# Fitting a nanobody to an archaeal kinase, edit by edit

The target is a non-specific serine/threonine protein kinase from Archaea, an enzyme that transfers phosphate onto other proteins. The binder is a nanobody, numbered sequentially along the chain shown. Everything here, structures and outcomes alike, is computed from a model's own judgment of the interface, and nothing is measured.

Target: MAMSLSKRKRPHLEDKQVVQKSKTEEEVFDRPTFHALSKMIEKGTFDTLDYPICTGKEANVFRASTKNGFVAVKIYRTTAPVLKRMHKYMEGDNRFKDILHNKFEVMRAWARKEYKNLQVMHDAGCRVPAPILCDRNIVAMEFLGHEGVPYSTLKETGSLNPQRDFELILEDVAKLYAAEIVHADLSEFNILMDDRGPYLIDVGQAVLLSHPQAEDFLRHDVENLVKYFRHHGVKADLEECIKKVKGK

Starting design: QVQLQESGGGLVQAGGSLRLSCAVSGSLRSIELMDWYRQAPGKQRELVASLLGDESPSYADSVKGRFTITRDNAKNTVYLQMNSLKPEDTAVYYCHAIIFGGDGGFRLKAYWGQGTQVTVSS

A model of the two together, with the target as the first chain:
């Protein structure tokens, strides 16, 4: 059974139980994926792949254990419907123009796209998971959680300080814009809540400003934020927020 | 605690045959992938044969038609039957497995054997 991060109950620390799913129900690994995982283990990226902490139609995110903590390991599905969707997204993105000749390269390019997006966003000072490693359909990144339990989404728990968190998220959107990138899938489902500030996740669909629809995607991202936070008591004007994001 | 133990290596004349075994011991839920790798002197380790669940085996081009990987689920053992051996097959052969639940939990981990020497004399 697939579970989204939004279904996770905020645990009491002493009572937190590791979410366990039948491995066989979520096994979409092919032979090259297993070999890529083994290489990551051999390099010391992580010691074990534990269990999925988020499952979706395009990818599963696993918690993985290291000597000193955890990492998150996102594994993109390699099924034909998923590859077809990835190919369509990439046709609209100039960064992938030269690699659309080979379907098998599409899957690797998509994972690499998310890895590179994380690098750019992290280097721009945005609160995103720090990228660690990418190989084939696998992206290893910082585990965002406490004592092995992933942080909850903004949708799941809301914000204890909506004004502050709204401003921090908008600041990150502005940093992305200055780095010429748009998240393009920003919503309360893709924001993880930590007391020190929210984190943006699921950056695989991010686009460059050169994308023909980048401005529409940016507007949609800001609209989603404004809509959510207005419902939670924040006074925000969409056009003012867009100007602020663009540095105007 | 899961362990992999190879056996069956040795010295053999060109054209001969050997059967390598890799016994998997310890408590586990499932063995997802079983591989044989080899490493010749001065070369990088290369994948030789691979068995994913009940799917058809996969082989390196250099051994197709000569090597066969098989599995005995009752014994948790994988075999590499090597026929028509050539001097260039000389290498240390390693068993490799991706195993789910080696500690009774829901964790996936990679395991390697210690290796067994195969030497093919001309």
């Amino acid at each position: 059974m697939a579970m989204s991060l939004s279904k996770r109950k905020r645990p009491h620390l002493e009572d937190k139980q590791v979410v366990q799913k039948s491995k066989t129900e979520e096994e979409v690994f092919d032979r090259p994926t297993f070999h890529a995982l083994s290489k990551m283990i051999e390099k010391g990226t992580f010691d074990t792949l534990d269990y999925p902490i988020c499952t979706g139609k395009e990818a599963n995110v696993f918690r993985a254990s290291t000597k000193n903590g955890f990492v998150a390991v996102k594994i993109y599905r390699t099924t034909a419907p998923v590859l077809k969707r990835m190919h369509k997204y990439m046709e609209g993105d100039n960064r992938f123009k030269d690699i659309l000749h080979n379907k098998f390269e599409v899957m690797r390019a998509w994972a690499r796209k998310e890895y590179k997006n994380l690098q750019v966003m992290h280097d721009a000072g945005c609160r995103v998971p720090a990228p660690i490693l990418c190989d084939r359909n696998i992206v290893a990144m910082e585990f965002l959680g406490h004592e092995g339990v992933p942080y909850s989404t903004l949708k799941e728990t809301g914000s204890l300080n909506p004004q502050r968190d709204f401003e921090l998220i908008l600041e990150d959107v502005a940093k992305l814009y200055a780095a010429e990138i748009v998240h393009a899938d920003l919503s309360e489902f893709n924001i993880l809540m930590d007391d020190r500030g929210p984190y943006l996740i699921d950056v695989g669909q991010a686009v460059l400003l050169s994308h023909p629809q980048a401005e529409d995607f940016l507007r949609h991202d800001v609209e989603n934020l404004v809509k959510y936070f207005r419902h939670h008591g924040v006074k925000a004007d969409l056009e003012e927020c867009i100007k602020k994001v663009k540095g105007k | 605690q899961v362990q992999l133990q190879e056996s069956g290596g040795g010295l053999v004349q060109a054209g001969g045959s050997l059967r390598l075994s890799c016994a998997v011991s310890g408590s586990l839920r499932s063995i997802e992938l079983m591989d044989w790798y080899r490493q010749a002197p001065g070369k990088q380790r290369e994948l030789v044969a691979s068995l994913l669940g009940d799917e058809s085996p996969s082989y390196a081009d250099s051994v197709k038609g000569r090597f066969t990987i098989t599995r005995d689920n009752a014994k948790n053992t994988v075999y590499l039957q090597m026929n028509s051996l050539k001097p260039e097959d000389t290498a240390v052969y390693y068993c490799h497995a991706i195993i789910f639940g080696g500690d009774g939990g829901f964790r996936l981990k990679a395991y390697w054997g210690q290796g067994t020497q195969v030497t093919v004399s001309s």

The modelled site on the target runs from V18 to R63, with helix residues such as R31, F34, H35, S38 and E42, and strand residues such as T48, L49 and D50. Three patches of the starting design meet it. In CDR1, E32 and L33 lie against the target's F34, while D35 hydrogen-bonds to H35. In CDR2, S50 hydrogen-bonds to R31, as does the backbone of S56, and L52 rests on R31 and F34. In CDR3, I98 touches F34, H96 hydrogen-bonds to S38, and L108 pairs backbone to backbone with L49. From the framework, R45 forms a salt bridge with E42.

Each design below changes the incumbent, the best design so far. Try guessing each answer before reading it.

## F100L + L108Y

Both edits sit in CDR3. What happens when position 100 trades an aromatic for leucine and position 108 does the reverse?

Prediction: this design is expected to be a stronger binder, and it becomes the incumbent. Y108 keeps L108's contacts with F29 and L49, including the backbone pairing. It adds contact with F34, and its side chain hydrogen-bonds to the backbone of E27. L100 only grazes T24, where F100 had no steady contact. A tyrosine can offer both an aromatic face and a polar group, which may be what helps, though the two edits are not separated.

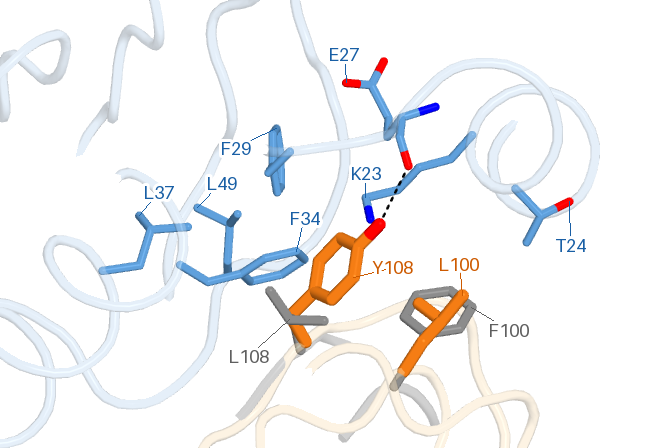
Close-up of F100L and L108Y near the target's E27, F29, F34 and L49, with the old side chains gray, the new ones orange and the target's residues blue. Only one of the repeated predictions is pictured each time, with dashes for its possible hydrogen bonds; only those that persist from model to model count as bonds in the text.

## E32V + S58D

CDR1 loses a negative charge and CDR2 gains one. Does moving the charge help?

Prediction: the effect is negative, and the incumbent stays. Yet V32 still lies against F34, and D58 still lies against R31, as E32 and S58 did. The backbone of S50 gains a hydrogen bond to R31, while L33 loses its contact with H35. These small shifts don't clearly explain the result.

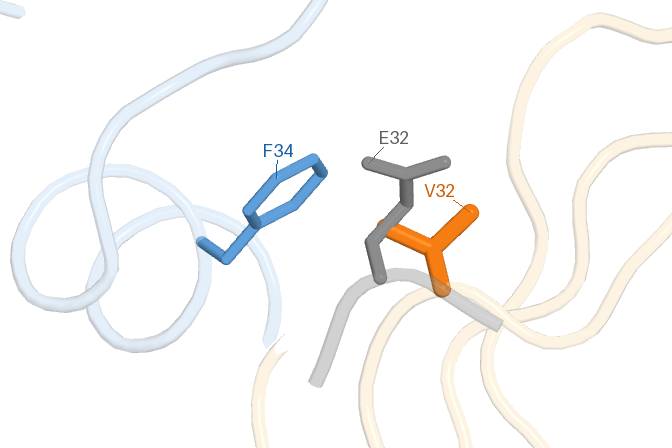
Close-up of E32V beside the target's F34.

## S50R + F106L + Y108R

One CDR2 edit joins two in CDR3. Can this face take two new arginines?

Prediction: affinity decreases sharply, so the incumbent holds. In it, S50 hydrogen-bonds to R31, F106 rests on T24, and Y108 sits among F29, F34 and L49. The model finds no reliable placement for the new design, so its contacts can't be read. One inference is that a charged R108 suits the greasy surroundings of F29 and F34 poorly.

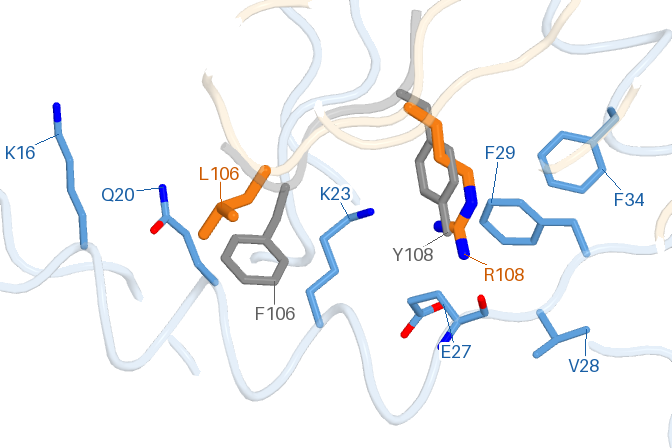
Close-up of F106L and Y108R near the target's E27, F29 and F34, with the variant laid onto the earlier design's pose.

## L51Q + L100H + F106Q

Three hydrophobic residues, one in CDR2 and two in CDR3, become more polar. Is the interface better for it?

Prediction: there is essentially no change, and the incumbent stays. The pose shifts. Q51 stays at the edge of R31, as L51 did, and H100 loses the slight touch on T24. Q106 gives up F106's contact with T24 for faint ones with D15 and D50. Elsewhere, S58 swaps its packing against R31 for a hydrogen bond, and R107 gains contact with T48. Perhaps these gains and losses cancel out.

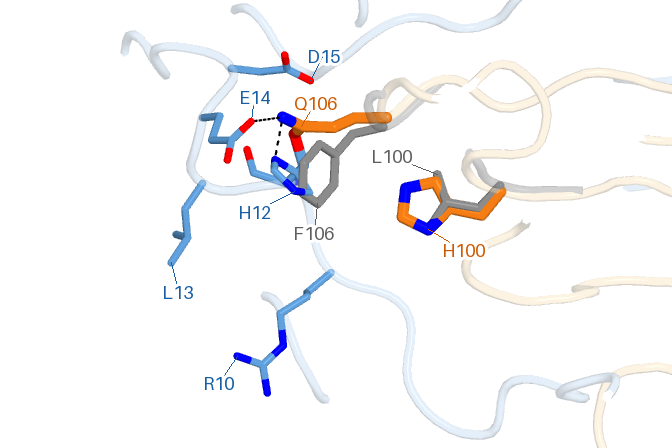
Close-up of L100H and F106Q near the target's R10, L13 and D15, with the old binder laid onto the new pose.

## S50K + F106Y

A lysine enters CDR2, and a hydroxyl is added to the CDR3 aromatic. Do they improve the fit?

Prediction: this is expected to be a much weaker binder, and the incumbent stays. S50's hydrogen bond to R31 and F106's contact with T24 are the contacts at stake, but the new design has no trustworthy pose to show what replaces them. Lysine is far larger than serine and may not fit beside R31, but the edits were made together.

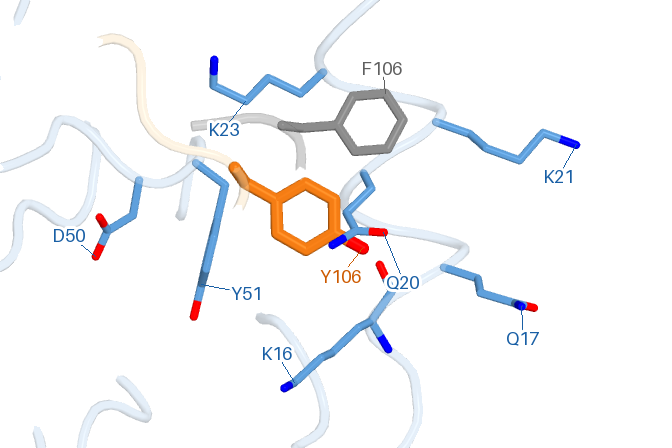
Close-up of F106Y near the target's K23, D50 and Y51, with the variant laid onto the earlier design's pose.

## S50N + Y108R

Asparagine is polar and uncharged, like serine. Does it serve at position 50 when R108 comes along?

Prediction: the effect is strongly negative, and the incumbent is kept. S50 had its hydrogen bond to R31, and Y108 its contacts with F29, F34 and L49. Again no dependable pose emerges. The charge of R108 in a mostly hydrophobic spot is a plausible cause, but N50 can't be cleared.

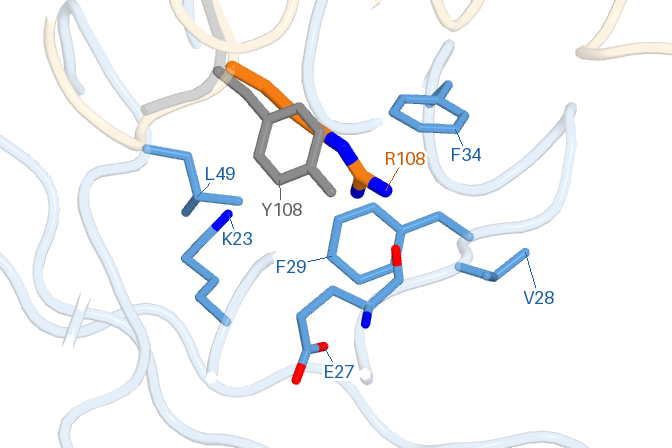
Close-up of Y108R near the target's E27, F29, F34 and L49, with the variant laid onto the earlier design's pose.

## P57T + A110M

One edit is at the edge of CDR2, the other late in CDR3. Does a longer side chain at 110 find anything to touch?

Prediction: affinity increases, and both edits are carried forward. A110 touched only I41, whereas M110 reaches S38, I41 and E42. T57 merely brushes R31, just as P57 did, while nearby S56 gains a second hydrogen bond to R31. The larger hydrophobic surface of methionine probably contributes, though P57T may too.

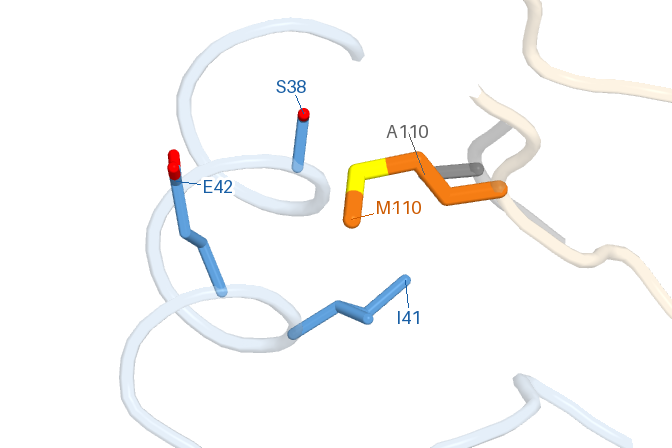
Close-up of A110M against the target's S38, I41 and E42.

## G53S + D54S

These neighbors sit at the tip of CDR2. Does replacing both with serine matter?

Prediction: binding is expected to be about the same, so the incumbent remains. Neither position has a steady target contact before or after. The only listed loss is L52's contact with D30. Residues that don't touch the target may simply have little to change.

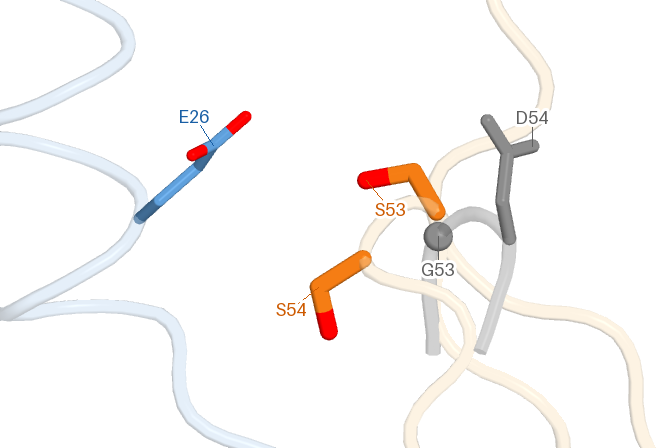
Close-up of G53S and D54S near the target's E26, with the old binder laid onto the new pose.

## D35T + S50E

CDR1 loses an acid and CDR2 gains one, close to R31. Does the opposite charge pay off?

Prediction: this is expected to be a far weaker binder, and the incumbent stays. D35 hydrogen-bonds to H35 and S50 to R31, but the edited design yields no pose that can be relied on. Threonine gives up D35's negative charge near H35, which may hurt. Whatever E50 offers R31 on paper does not rescue the design.

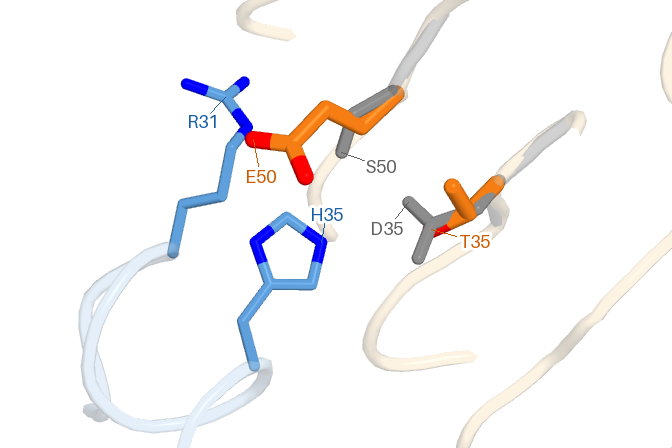
Close-up of D35T and S50E near the target's R31 and H35, with the variant laid onto the earlier design's pose.

## G53S + D54S + S58A

The two serines at the tip of CDR2 return, now with alanine at 58. Is the hydroxyl of S58 needed?

Prediction: no real change is expected, and the incumbent stays. The pose shifts and L52 again loses D30, but A58 rests on R31 just as S58 did. Since that contact is packing, a small side chain without a hydroxyl may do equally well.

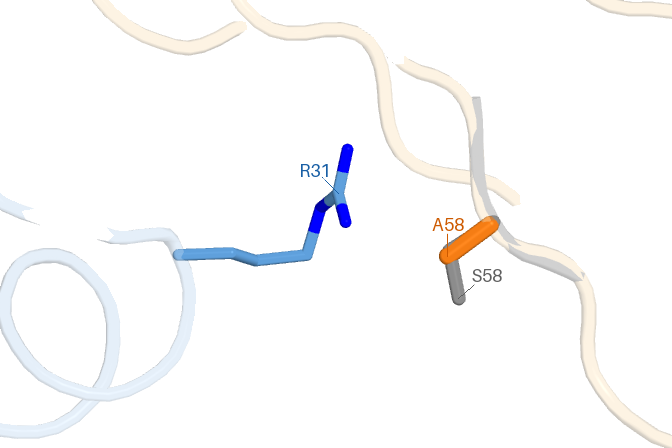
Close-up of S58A beside the target's R31, with the old binder laid onto the new pose.

## L33V + S58N

Here CDR1 gets a shorter hydrophobic residue and CDR2 a larger polar one. Are these mild swaps?

Prediction: affinity drops steeply, and the incumbent holds. L33 rests on F34 and S58 on R31, but no convincing pose shows what V33 and N58 do. Valine's smaller side chain may cover F34 less well, though N58 could equally be at fault.

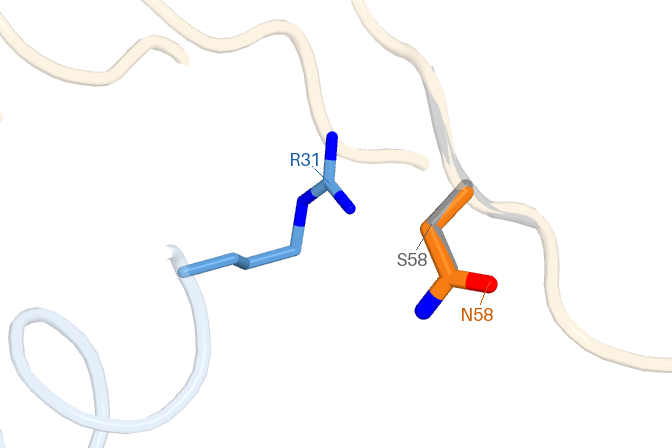
Close-up of S58N beside the target's R31, with the variant laid onto the earlier design's pose.

## S50T + S56R + R107K

Two CDR2 serines change, and a CDR3 arginine becomes lysine. Does the R31 contact survive?

Prediction: the effect is strongly negative, and the incumbent stays. T50 keeps its packing on R31 but loses the hydrogen bond. R56 loses both of S56's hydrogen bonds to R31 and has no steady contact. S58 gains one there, and L52 loses D30. K107 touches T48 as well as D50, with its positive charge close to R63. Repulsion between R56 and R31 may be part of the cause.

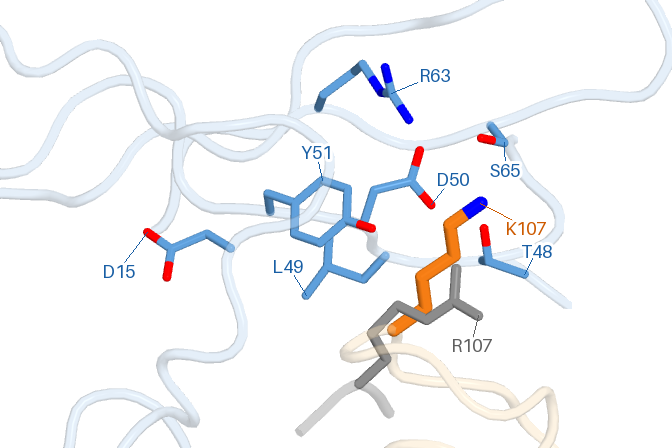
Close-up of R107K near the target's T48, D50 and R63.

## G53S + I98F + Y108L

G53S returns, I98 becomes aromatic, and position 108 goes back to its starting leucine. What is the net effect?

Prediction: this is expected to be a stronger binder, and all three edits are carried forward. I98 touched only F34, while F98 also reaches L37, S38 and I41. L108 loses Y108's contact with F34 but keeps F29, L49 and the backbone pairing. F106 gains E25, F29 and Y51, while L52 loses D30 and R107 loses D50. The larger aromatic surface of F98 is a likely contributor. S53 still has no steady contact.

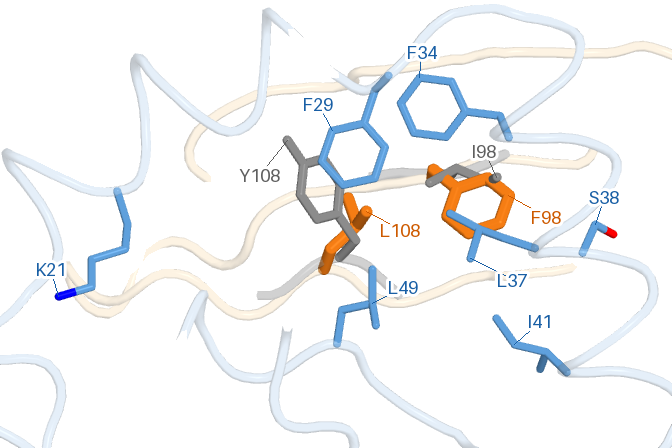
Close-up of I98F and Y108L near the target's F29, F34, L37, I41 and L49.

## E32Q + S58A

Position 32 gives up its charge but keeps its length, and A58 returns. Is the charge of E32 missed?

Prediction: affinity stays about level, and the incumbent is unchanged. Q32 lies against F34 as E32 did, and A58 still rests on R31. The one listed loss is F106's contact with F29. Packing against F34 may not depend on a charge at 32.

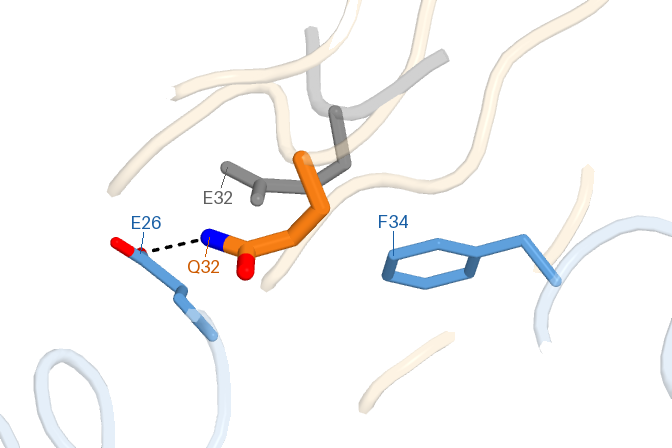
Close-up of E32Q near the target's E26 and F34.

## The design that stands at the end

The overall best is the incumbent from G53S + I98F + Y108L. Against the start it carries G53S, P57T, I98F, F100L and A110M, and it is predicted to be a far stronger binder.

Final design: QVQLQESGGGLVQAGGSLRLSCAVSGSLRSIELMDWYRQAPGKQRELVASLLSDESTSYADSVKGRFTITRDNAKNTVYLQMNSLKPEDTAVYYCHAFILGGDGGFRLKMYWGQGTQVTVSS

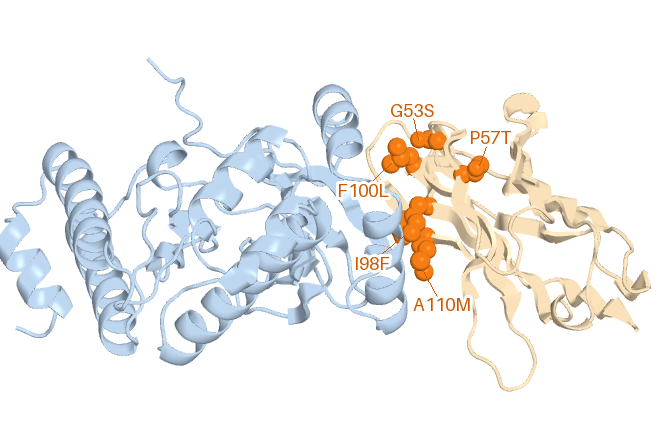
The whole final complex, with the target pale blue, the binder pale orange and the side chains that differ from the start shown as orange spheres.

## What this target wants from a binder

The predictions favor hydrophobic CDR3 side chains over the target's helix and strands. Phenylalanine at 98 and methionine at 110 each widened contact in designs that improved, although other edits came with them. Position 108 accepts leucine or tyrosine. Arginine there appeared only in designs that fared far worse, always alongside a change at 50.

Near the target's R31, keep the side chains small. Serine at 50 is the clearest case: R, K, N, E and T all appeared in much weaker designs, never alone. All are larger than serine, so crowding is a possible shared cause. Serine at 56 supplies hydrogen bonds that arginine did not. At 58, serine and alanine look interchangeable, while D and N came with losses.

In CDR1, leucine at 33 and aspartate at 35 are worth keeping, though their replacements were never tested singly. Position 32 tolerates glutamine. R45's salt bridge with E42 and H96's hydrogen bond to S38 persist in the final model, but neither residue was varied.

Positions 53 and 54 touch nothing steadily and seem free to change. What to avoid is bulk or added positive charge beside R31, and charge among F29, F34 and L49.